The target is a YD repeat-containing protein from unclassified Prevotella, possibly only one domain of it: MRKVVFSILLLMSLSANAQQRQISYVETSSSGSWYHVYDTNGKKITTLAQQSVGELIGWSAEIIVTKSGSWYKILDPQGKTLKTMSEQTLGTVISVSGNTFTSRSGNWISIYDKTGRKISSRPAN
The binder is a nanobody, a single antibody domain, and the starting design reads: QVQLQESGGGLVQAGGSLRLSCAVSGIIFPIYDIYWYRQAPGKQRELVAIITSGGSTDYADSAKGRFTISRDNTKNTVYLQMDNLKPEDTAVYYCNAQGRLRLYWGQGTQVTVSS

The two are predicted to dock like this:
Amino acid sequence: MRKVVFSILLLMSLSANAQQRQISYVETSSSGSWYHVYDTNGKKITTLAQQSVGELIGWSAEIIVTKSGSWYKILDPQGKTLKTMSEQTLGTVISVSGNTFTSRSGNWISIYDKTGRKISSRPAN
Amino acid sequence: QVQLQESGGGLVQAGGSLRLSCAVSGIIFPIYDIYWYRQAPGKQRELVAIITSGGSTDYADSAKGRFTISRDNTKNTVYLQMDNLKPEDTAVYYCNAQGRLRLYWGQGTQVTVSS
């Protein structure tokens, strides 16, 4: 139910000046086999095969997070792998926002940057 | 035609070293991420190491500190240097190339570590 992000990203695309393309949305094909990644102008950035990149966990304007078996991948908008991280390290990824993602492992909530560096952690409430 | 050919497996005593190679043809090698997996008899296939197209590396906990993955884009080849080998490392080792749209598997090479 978070469609407001699309409107904000559309406005930002009007001001872009040779910057990296940003993700407006990720469309899962009806078969589930493909993820089509679109920019804020509605143009396709890339297509990802679920069989190759894994299950889609979430995305932001800047990154895509997938999971295959016990391993998460952090992808840029073009589908290039920036980092892989084990589920043992991360626990469960619960949110993807901007250039970061958030995970829960036991009673700990941690925020990571897109290169897999832990930015912060705190006990869950 | 895409081919991934592993080599360098064999029999080695515990504490020894082996260097595996995976020679790749039929793809644009520099844009692929390359993985080493292994499968011991009666066990599920497990990830050992990854090297991304950009050269970033990652390792399963069982391999950290003992195994080193590297790639040579001029030879379209990925290597797995395995040091301080243990009987638990006995398995068939497979290379796997993953791109945006497709993935490919090699046929595997046997590594046997005796005590």
């Amino acid at each position: 139910m978070r469609k407001v992000v699309f409107s904000i990203l559309l406005l930002m695309s009007l001001s872009a000046n040779a910057q990296q393309r940003q993700i407006s949305y990720v469309e899962t094909s009806s078969s589930g086999s493909w993820y089509h990644v679109y920019d804020t102008n509605g143009k396709k950035i890339t297509t990802l095969a679920q069989q190759s990149v894994g299950e889609l966990i979430g995305w932001s304007a800047e990154i895509i997070v997938t999971k295959s078996g016990s391993w998460y991948k952090i992808l840029d908008p073009q589908g290039k792998t920036l980092k892989t991280m084990s589920e043992q390290t991360l626990g469960t990824v619960i949110s993807v926002s901007g250039n970061t993602f958030t995970s829960r492992s036991g009673n700990w909530i941690s925020i990571y940057d897109k290169t897999g560096r832990k930015i912060s952690s705190r006990p869950a409430n | 035609q895409v081919q991934l050919q592993e080599s360098g497996g064999g029999l080695v005593q515990a504490g020894g070293s082996l260097r595996l190679s995976c020679a790749v043809s039929g793809i644009i090698f520099p844009i692929y991420d390359i993985y080493w997996y292994r499968q011991a008899p009666g066990k599920q296939r497990e990830l050992v190491a990854i090297i991304t197209s950009g050269g970033s590396t990652d390792y399963a906990d069982s391999a950290k500190g003992r195994f080193t993955i590297s790639r040579d884009n001029t030879k379209n080849t990925v290597y797995l240097q395995m040091d301080n080998l243990k009987p638990e490392d006995t398995a068939v080792y497979y290379c796997n190339a993953q791109g945006r749209l497709r993935l490919y598997w090699g046929q595997g090479t046997q590594v046997t570590v005796s005590s």

Residues are numbered sequentially along each chain as shown. The site on the target is mostly strand, with two short helical stretches (Q51 to V53, and Q88 with T89) and a loop from Q78 to T81. It offers two tryptophans, W34 and W71, a set of lysines, K73, K80 and K83, and many small polar residues such as S52, T46, T47, T81 and T84. A binder here has to satisfy positive charge and polar groups as well as cover some aromatic surface.

In the starting design, all three CDRs take part. CDR1 brings D33 and Y35, CDR2 brings I50, T52 and D58, and CDR3 runs from Q98 to L103, with R100 making the most contacts. Framework residues L47 and D61 add contacts to the target's W71 and Q88. Every structure and every binding outcome described here comes from a computational model, and none has been measured.

The first variant is D33S. In the starting design, D33 in CDR1 hydrogen-bonds to the target's T81 and packs against it. Serine is smaller and has no charge. Basically, D33S pushes predicted binding sharply downward, and the starting design remains the running best. The model finds no reliable placement for S33. A likely reason is that serine is too short, and lacks the negative charge, to replace what aspartate does beside T81.

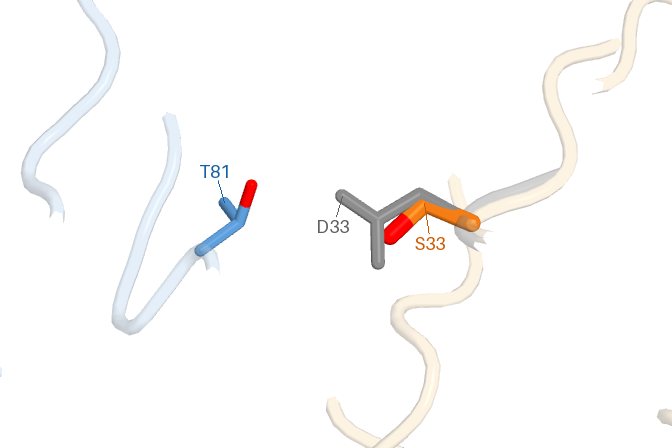
Close-up of D33S laid onto the earlier design's pose, with the old side chain in gray, the new one in orange and the target's T81 in blue. Dashes in these pictures mark polar contacts in a single prediction; the discussion ignores those that don't recur across predictions.

The next variant carries two mutations, D33N and L103Y. D33 is the same T81 contact, and asparagine keeps its size but drops its charge. L103, late in CDR3, packs on the target's S52, and tyrosine is larger and partly polar. The predicted binding call for D33N with L103Y against the target is a large loss, so the running best stands. Neither new side chain is placed with confidence. Losing the charge at 33 may matter again, but the two mutations came together, so the blame can't be divided.

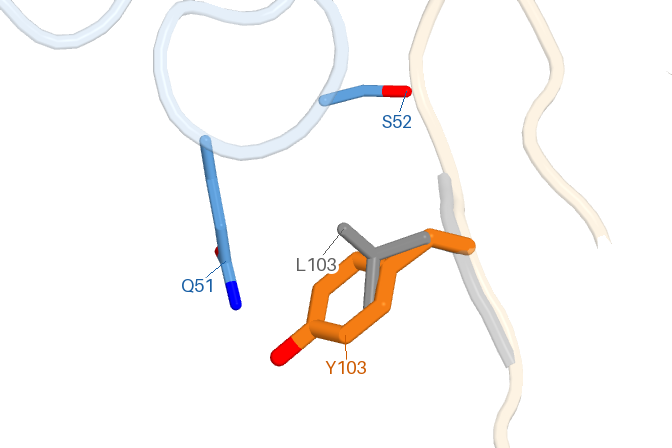
Close-up of L103Y laid onto the earlier design's pose, with the target's Q51 and S52.

Now R100S, in the middle of CDR3. R100 hydrogen-bonds to the target's T46 and to the backbone of T47, packs on T46 and L48, and shares a backbone-to-backbone hydrogen bond with A49. It is the R100S variant whose binding is assessed here, and that binding is predicted to be far weaker than that of the running best, which is kept. No dependable contacts remain for S100. Serine is probably too short to reach the groups that arginine engages.

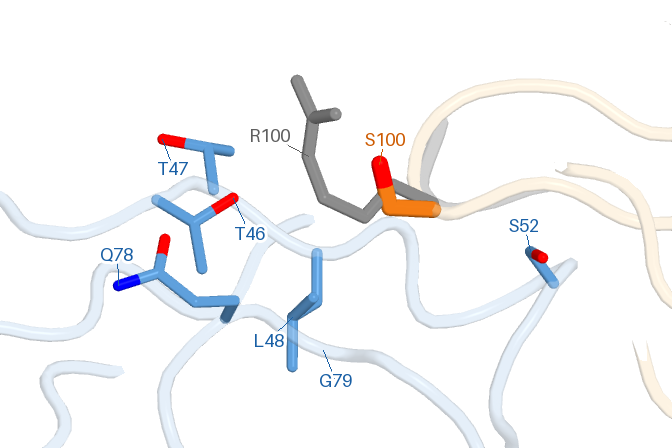
Close-up of R100S, with the target's T46, T47, L48, S52, Q78 and G79.

The next variant is I50T, in CDR2. I50 packs on the target's T84, a greasy side chain against a small polar one. Threonine is similar in shape but carries a hydroxyl. The predicted affinity of the I50T variant, set against the running best, comes out ahead, and I50T is carried forward. T50 still packs on T84, and nearby T57 gains a hydrogen bond from its backbone to the target's K83. A plausible reading is that a polar side chain suits this polar neighborhood better than isoleucine does.

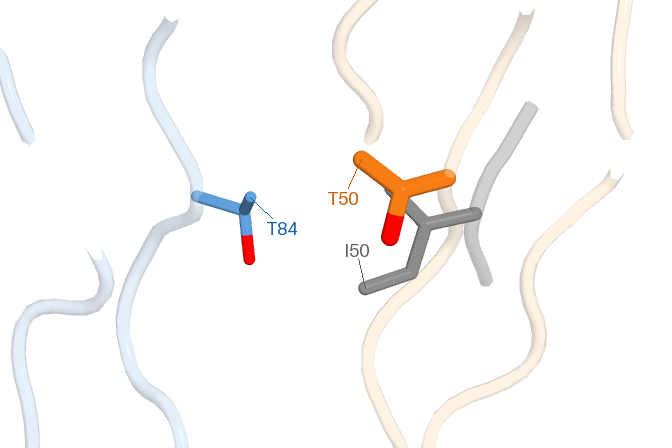
Close-up of I50T, with the target's T84.

The same position is tried again with T50E. T50 packs on T84, and glutamate would bring a longer, negatively charged side chain close to K83. Does the charge help? For the T50E variant, we'd expect binding to be far weaker than the running best's, so T50 stays. E50 has no trustworthy placement. The added bulk and charge probably don't fit where a small neutral side chain sat, and having a lysine nearby does not rescue them.

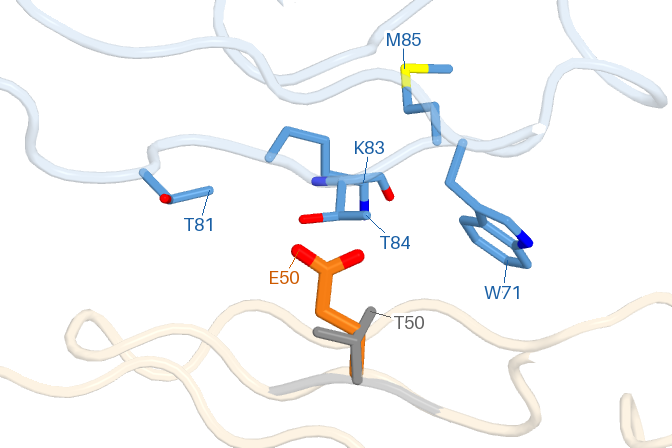
Close-up of T50E laid onto the earlier design's pose, with the target's W71, T81, K83, T84 and M85.

Next comes G99D, in CDR3. G99 has no side chain to offer, and its contact is a hydrogen bond from its backbone to the target's S52. Basically, G99D pushes predicted binding upward, and it joins the running best. D99 keeps the same backbone bond. Elsewhere, R100 now packs on G79 but no longer on T46 or T47, and D58 loses its packing on W71. These contacts don't clearly explain the gain. One possibility is that aspartate leaves the loop less flexible than glycine does.

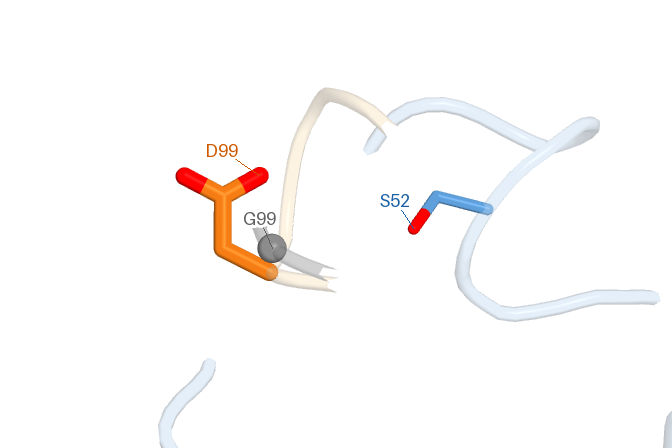
Close-up of G99D, with the target's S52.

The next variant is D58N, in CDR2. In the running best, D58 lies near the target's W71, K83, T84 and M85 without a firm contact to any of them. Asparagine is nearly the same size but neutral. The predicted binding call for D58N against the target is a large loss, and D58 is kept. The model can't settle N58 into a reliable position. With size almost unchanged, the lost negative charge, close to K83, is the likeliest cause.

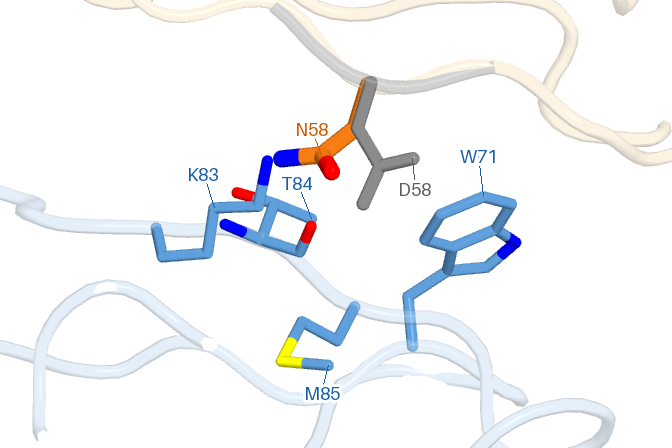
Close-up of D58N laid onto the earlier design's pose, with the target's W71, K83, T84 and M85.

D58N returns, now paired with L101F. L101 in CDR3 packs on the target's T47, and phenylalanine would be a larger, aromatic replacement. It is the D58N and L101F variant whose binding is assessed here, and that binding is predicted to be far weaker than that of the running best, which doesn't change. Neither new residue is placed confidently. D58N alone already gives a large predicted loss, so this variant says little about L101F itself.

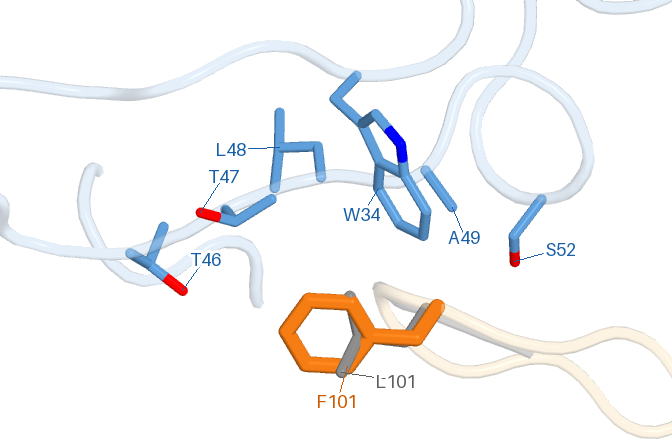
Close-up of L101F laid onto the earlier design's pose, with the target's W34, T46, T47, L48, A49 and S52.

Then Q98T, at the start of the CDR3 contacts. Q98 hydrogen-bonds to the target's K73, and threonine is shorter. The predicted affinity of the Q98T variant, set against the running best, comes out about even, so Q98 stays for now. T98 gives up the K73 bond and packs on S52 instead, while Y35 now packs on K73 and D58 on W71. The new contacts may simply offset the lost one.

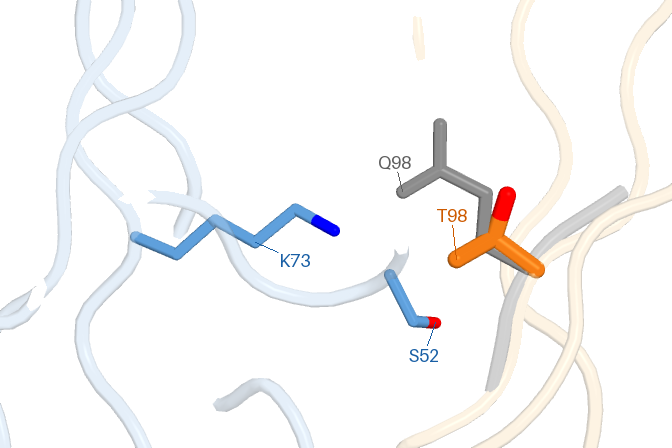
Close-up of Q98T, with the target's S52 and K73.

The next variant combines R100E and R102F. R100 still bonds to T46 and to the backbone of T47, packs on L48 and G79, and pairs backbone to backbone with A49. R102 contributes a hydrogen bond from its backbone to S52. For the R100E and R102F variant, we'd expect binding to be far weaker than the running best's, and both arginines stay. E100 keeps its packing and the A49 pairing but loses the bonds to T46 and T47. F102 keeps its backbone bond, and T57 loses its bond to K83. Reversing the charge at 100 is a likely contributor, though R102F can't be cleared.

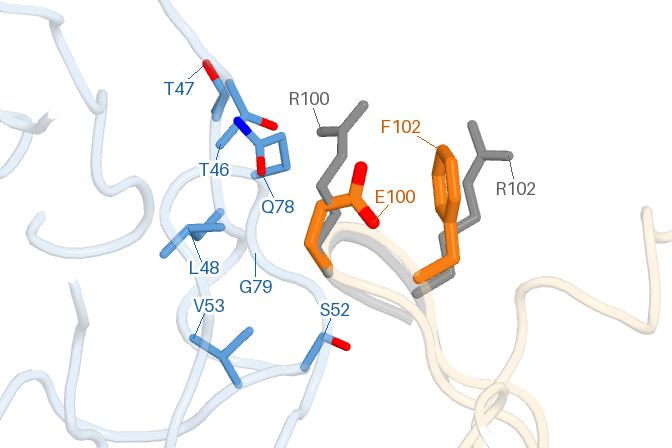
Close-up of R100E and R102F, with the target's T46, T47, L48, S52, V53, Q78 and G79.

Q98T comes back together with I34M. Q98 holds its bond to K73, while I34 in CDR1 has no steady contact with the target. Basically, I34M with Q98T pushes predicted binding upward, and both mutations are carried forward. T98 packs on S52 as before, M34 still makes no steady contact, L101 gains a backbone hydrogen bond to S52, and R100 loses its packing on G79. Q98T alone came out about even, so the gain appears to need I34M, perhaps through an indirect effect on the binder. I34M was not tried by itself.

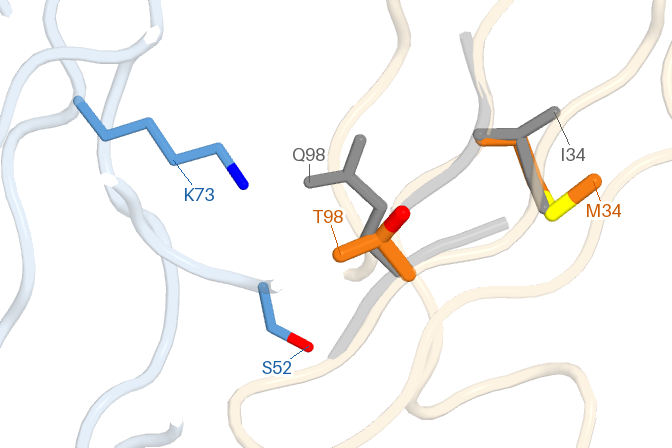
Close-up of Q98T and I34M, with the target's S52 and K73.

Next is S53T, in CDR2. S53 comes near the target's K80 without really engaging it, and threonine adds one methyl group. The predicted binding call for S53T against the target is essentially no change, so S53 is kept. T53 sits near K80 just as loosely. A small change where little contact exists would be expected to matter little.

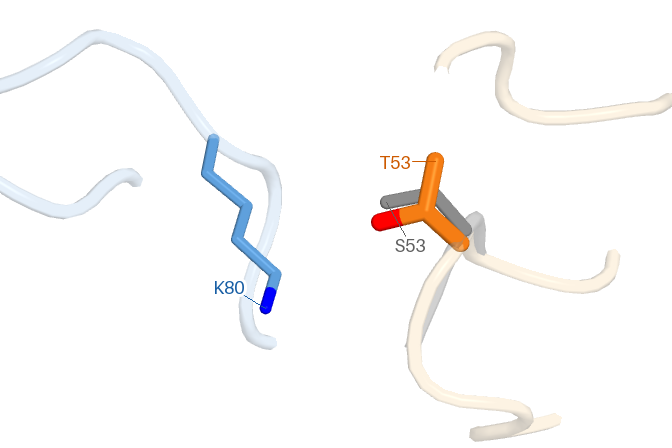
Close-up of S53T, with the target's K80.

The next variant pairs D99N with R100K. D99 bonds to S52 through its backbone. R100 bonds to T46 and to the backbone of T47, packs on L48 and pairs with A49. Lysine keeps the positive charge. It is the D99N and R100K variant whose binding is assessed here, and that binding is predicted to be weaker than that of the running best, which stands. N99 keeps its backbone bond. K100 keeps T46, L48 and A49, but exchanges the bond to T47's backbone for one to Q78's. Lysine may not fully replace arginine, though D99N could share the blame.

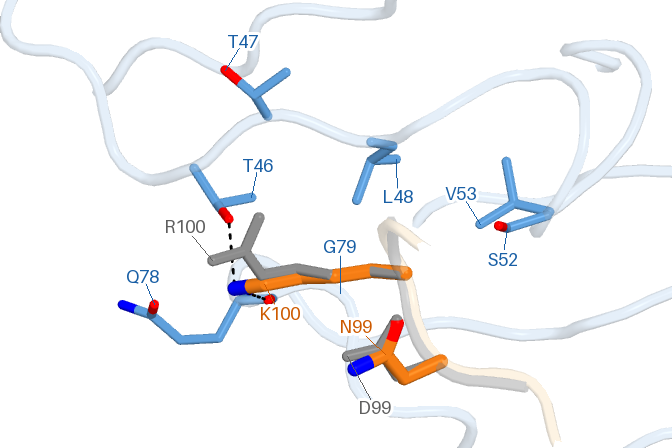
Close-up of R100K and D99N, with the target's T46, T47, L48, S52, V53, Q78 and G79.

Then T52N, in CDR2. T52 packs on the target's T81, and asparagine offers more hydrogen-bonding ability. The predicted affinity of the T52N variant, set against the running best, comes out about even, and T52 is kept. N52 does bond to the backbone of T81, and D58 forms a salt bridge with K83 as well as a bond to the backbone of T84. Against that, T57 loses its bond to K83. Extra polar contacts don't guarantee a better prediction.

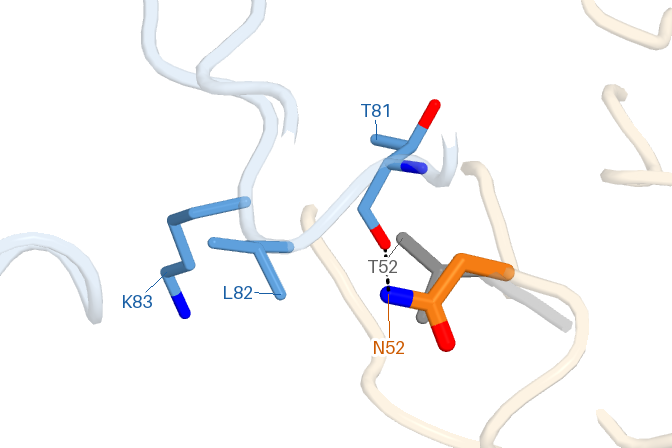
Close-up of T52N, with the target's T81, L82 and K83.

Position 50 comes up again with T50F. T50 packs on T84, and W71 is close enough to tempt an aromatic side chain. For the T50F variant, we'd expect binding to be far weaker than the running best's, so T50 remains. F50 does pack on both W71 and T84. However, T52 loses T81, T57 loses K83 and D58 loses T84. The bulky ring probably displaces its neighbors, costing more than it earns.

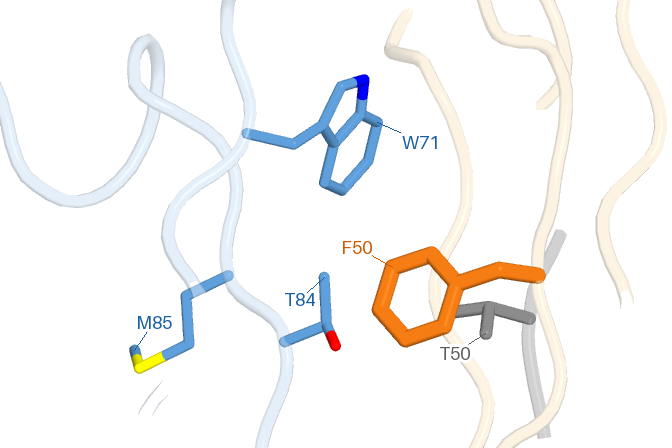
Close-up of T50F, with the target's W71, T84 and M85.

Another variant joins Y59W and R100L. Y59 in CDR2 lies near W71 without firm contact, and R100 has the same bonds to T46 and T47, packing on L48 and pairing with A49. Basically, Y59W with R100L pushes predicted binding sharply downward, and the running best is unchanged. Neither W59 nor L100 is placed reliably. Leucine has neither the charge nor the hydrogen-bonding ability of arginine, which probably hurts, but the part played by Y59W is unknown.

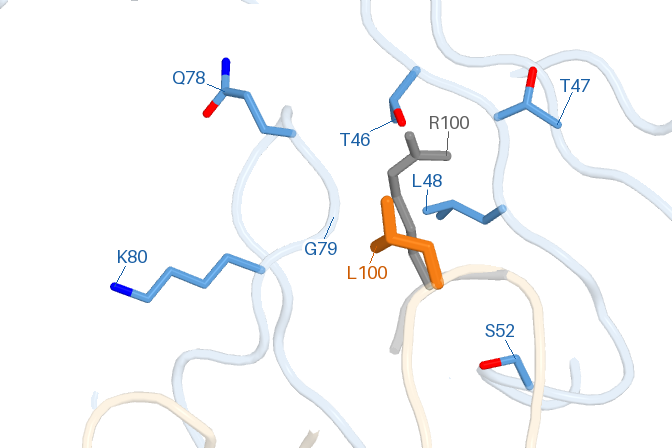
Close-up of R100L, with the target's T46, T47, L48, S52, Q78, G79 and K80.

The overall best is therefore the variant that gained I34M and Q98T, on top of I50T and G99D. It is predicted to bind far better than the starting design, and its modelled interface is confident: QVQLQESGGGLVQAGGSLRLSCAVSGIIFPIYDMYWYRQAPGKQRELVATITSGGSTDYADSAKGRFTISRDNTKNTVYLQMDNLKPEDTAVYYCNATDRLRLYWGQGTQVTVSS

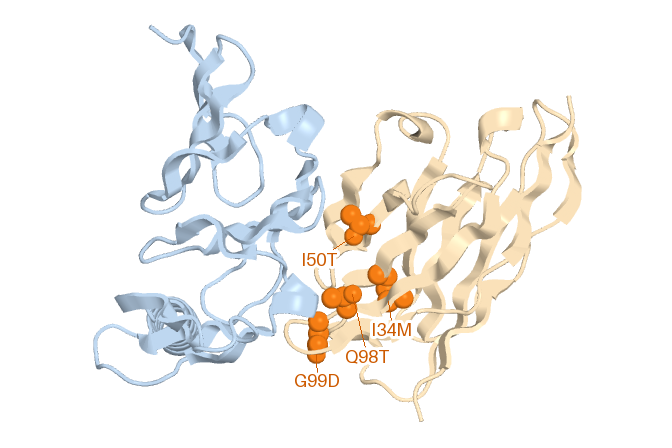
The whole final complex, with the target in pale blue, the binder in pale orange and the side chains that differ from the start as orange spheres.

What does this target want from a binder? The predictions favor arginine at 100, reaching T46 and the backbone of T47; serine there fails alone, and glutamate, leucine and lysine all do worse in company with other mutations. They favor aspartate at 33, beside T81, and at 58, near W71, K83 and T84. Serine at 33 and asparagine at 58 each cost a great deal alone.

Position 50, against T84, wants a small, neutral, polar side chain: threonine is preferred to isoleucine, and glutamate and phenylalanine are to be avoided. At 99, aspartate is favored over glycine, while its backbone holds S52. Position 98 accepts glutamine or threonine, with threonine favored alongside M34. Positions 52 and 53 tolerate the small changes tried. Y35 on K73, L47 on W71 and D61 on Q88 complete the modelled interface, but they were never varied, so their importance remains open.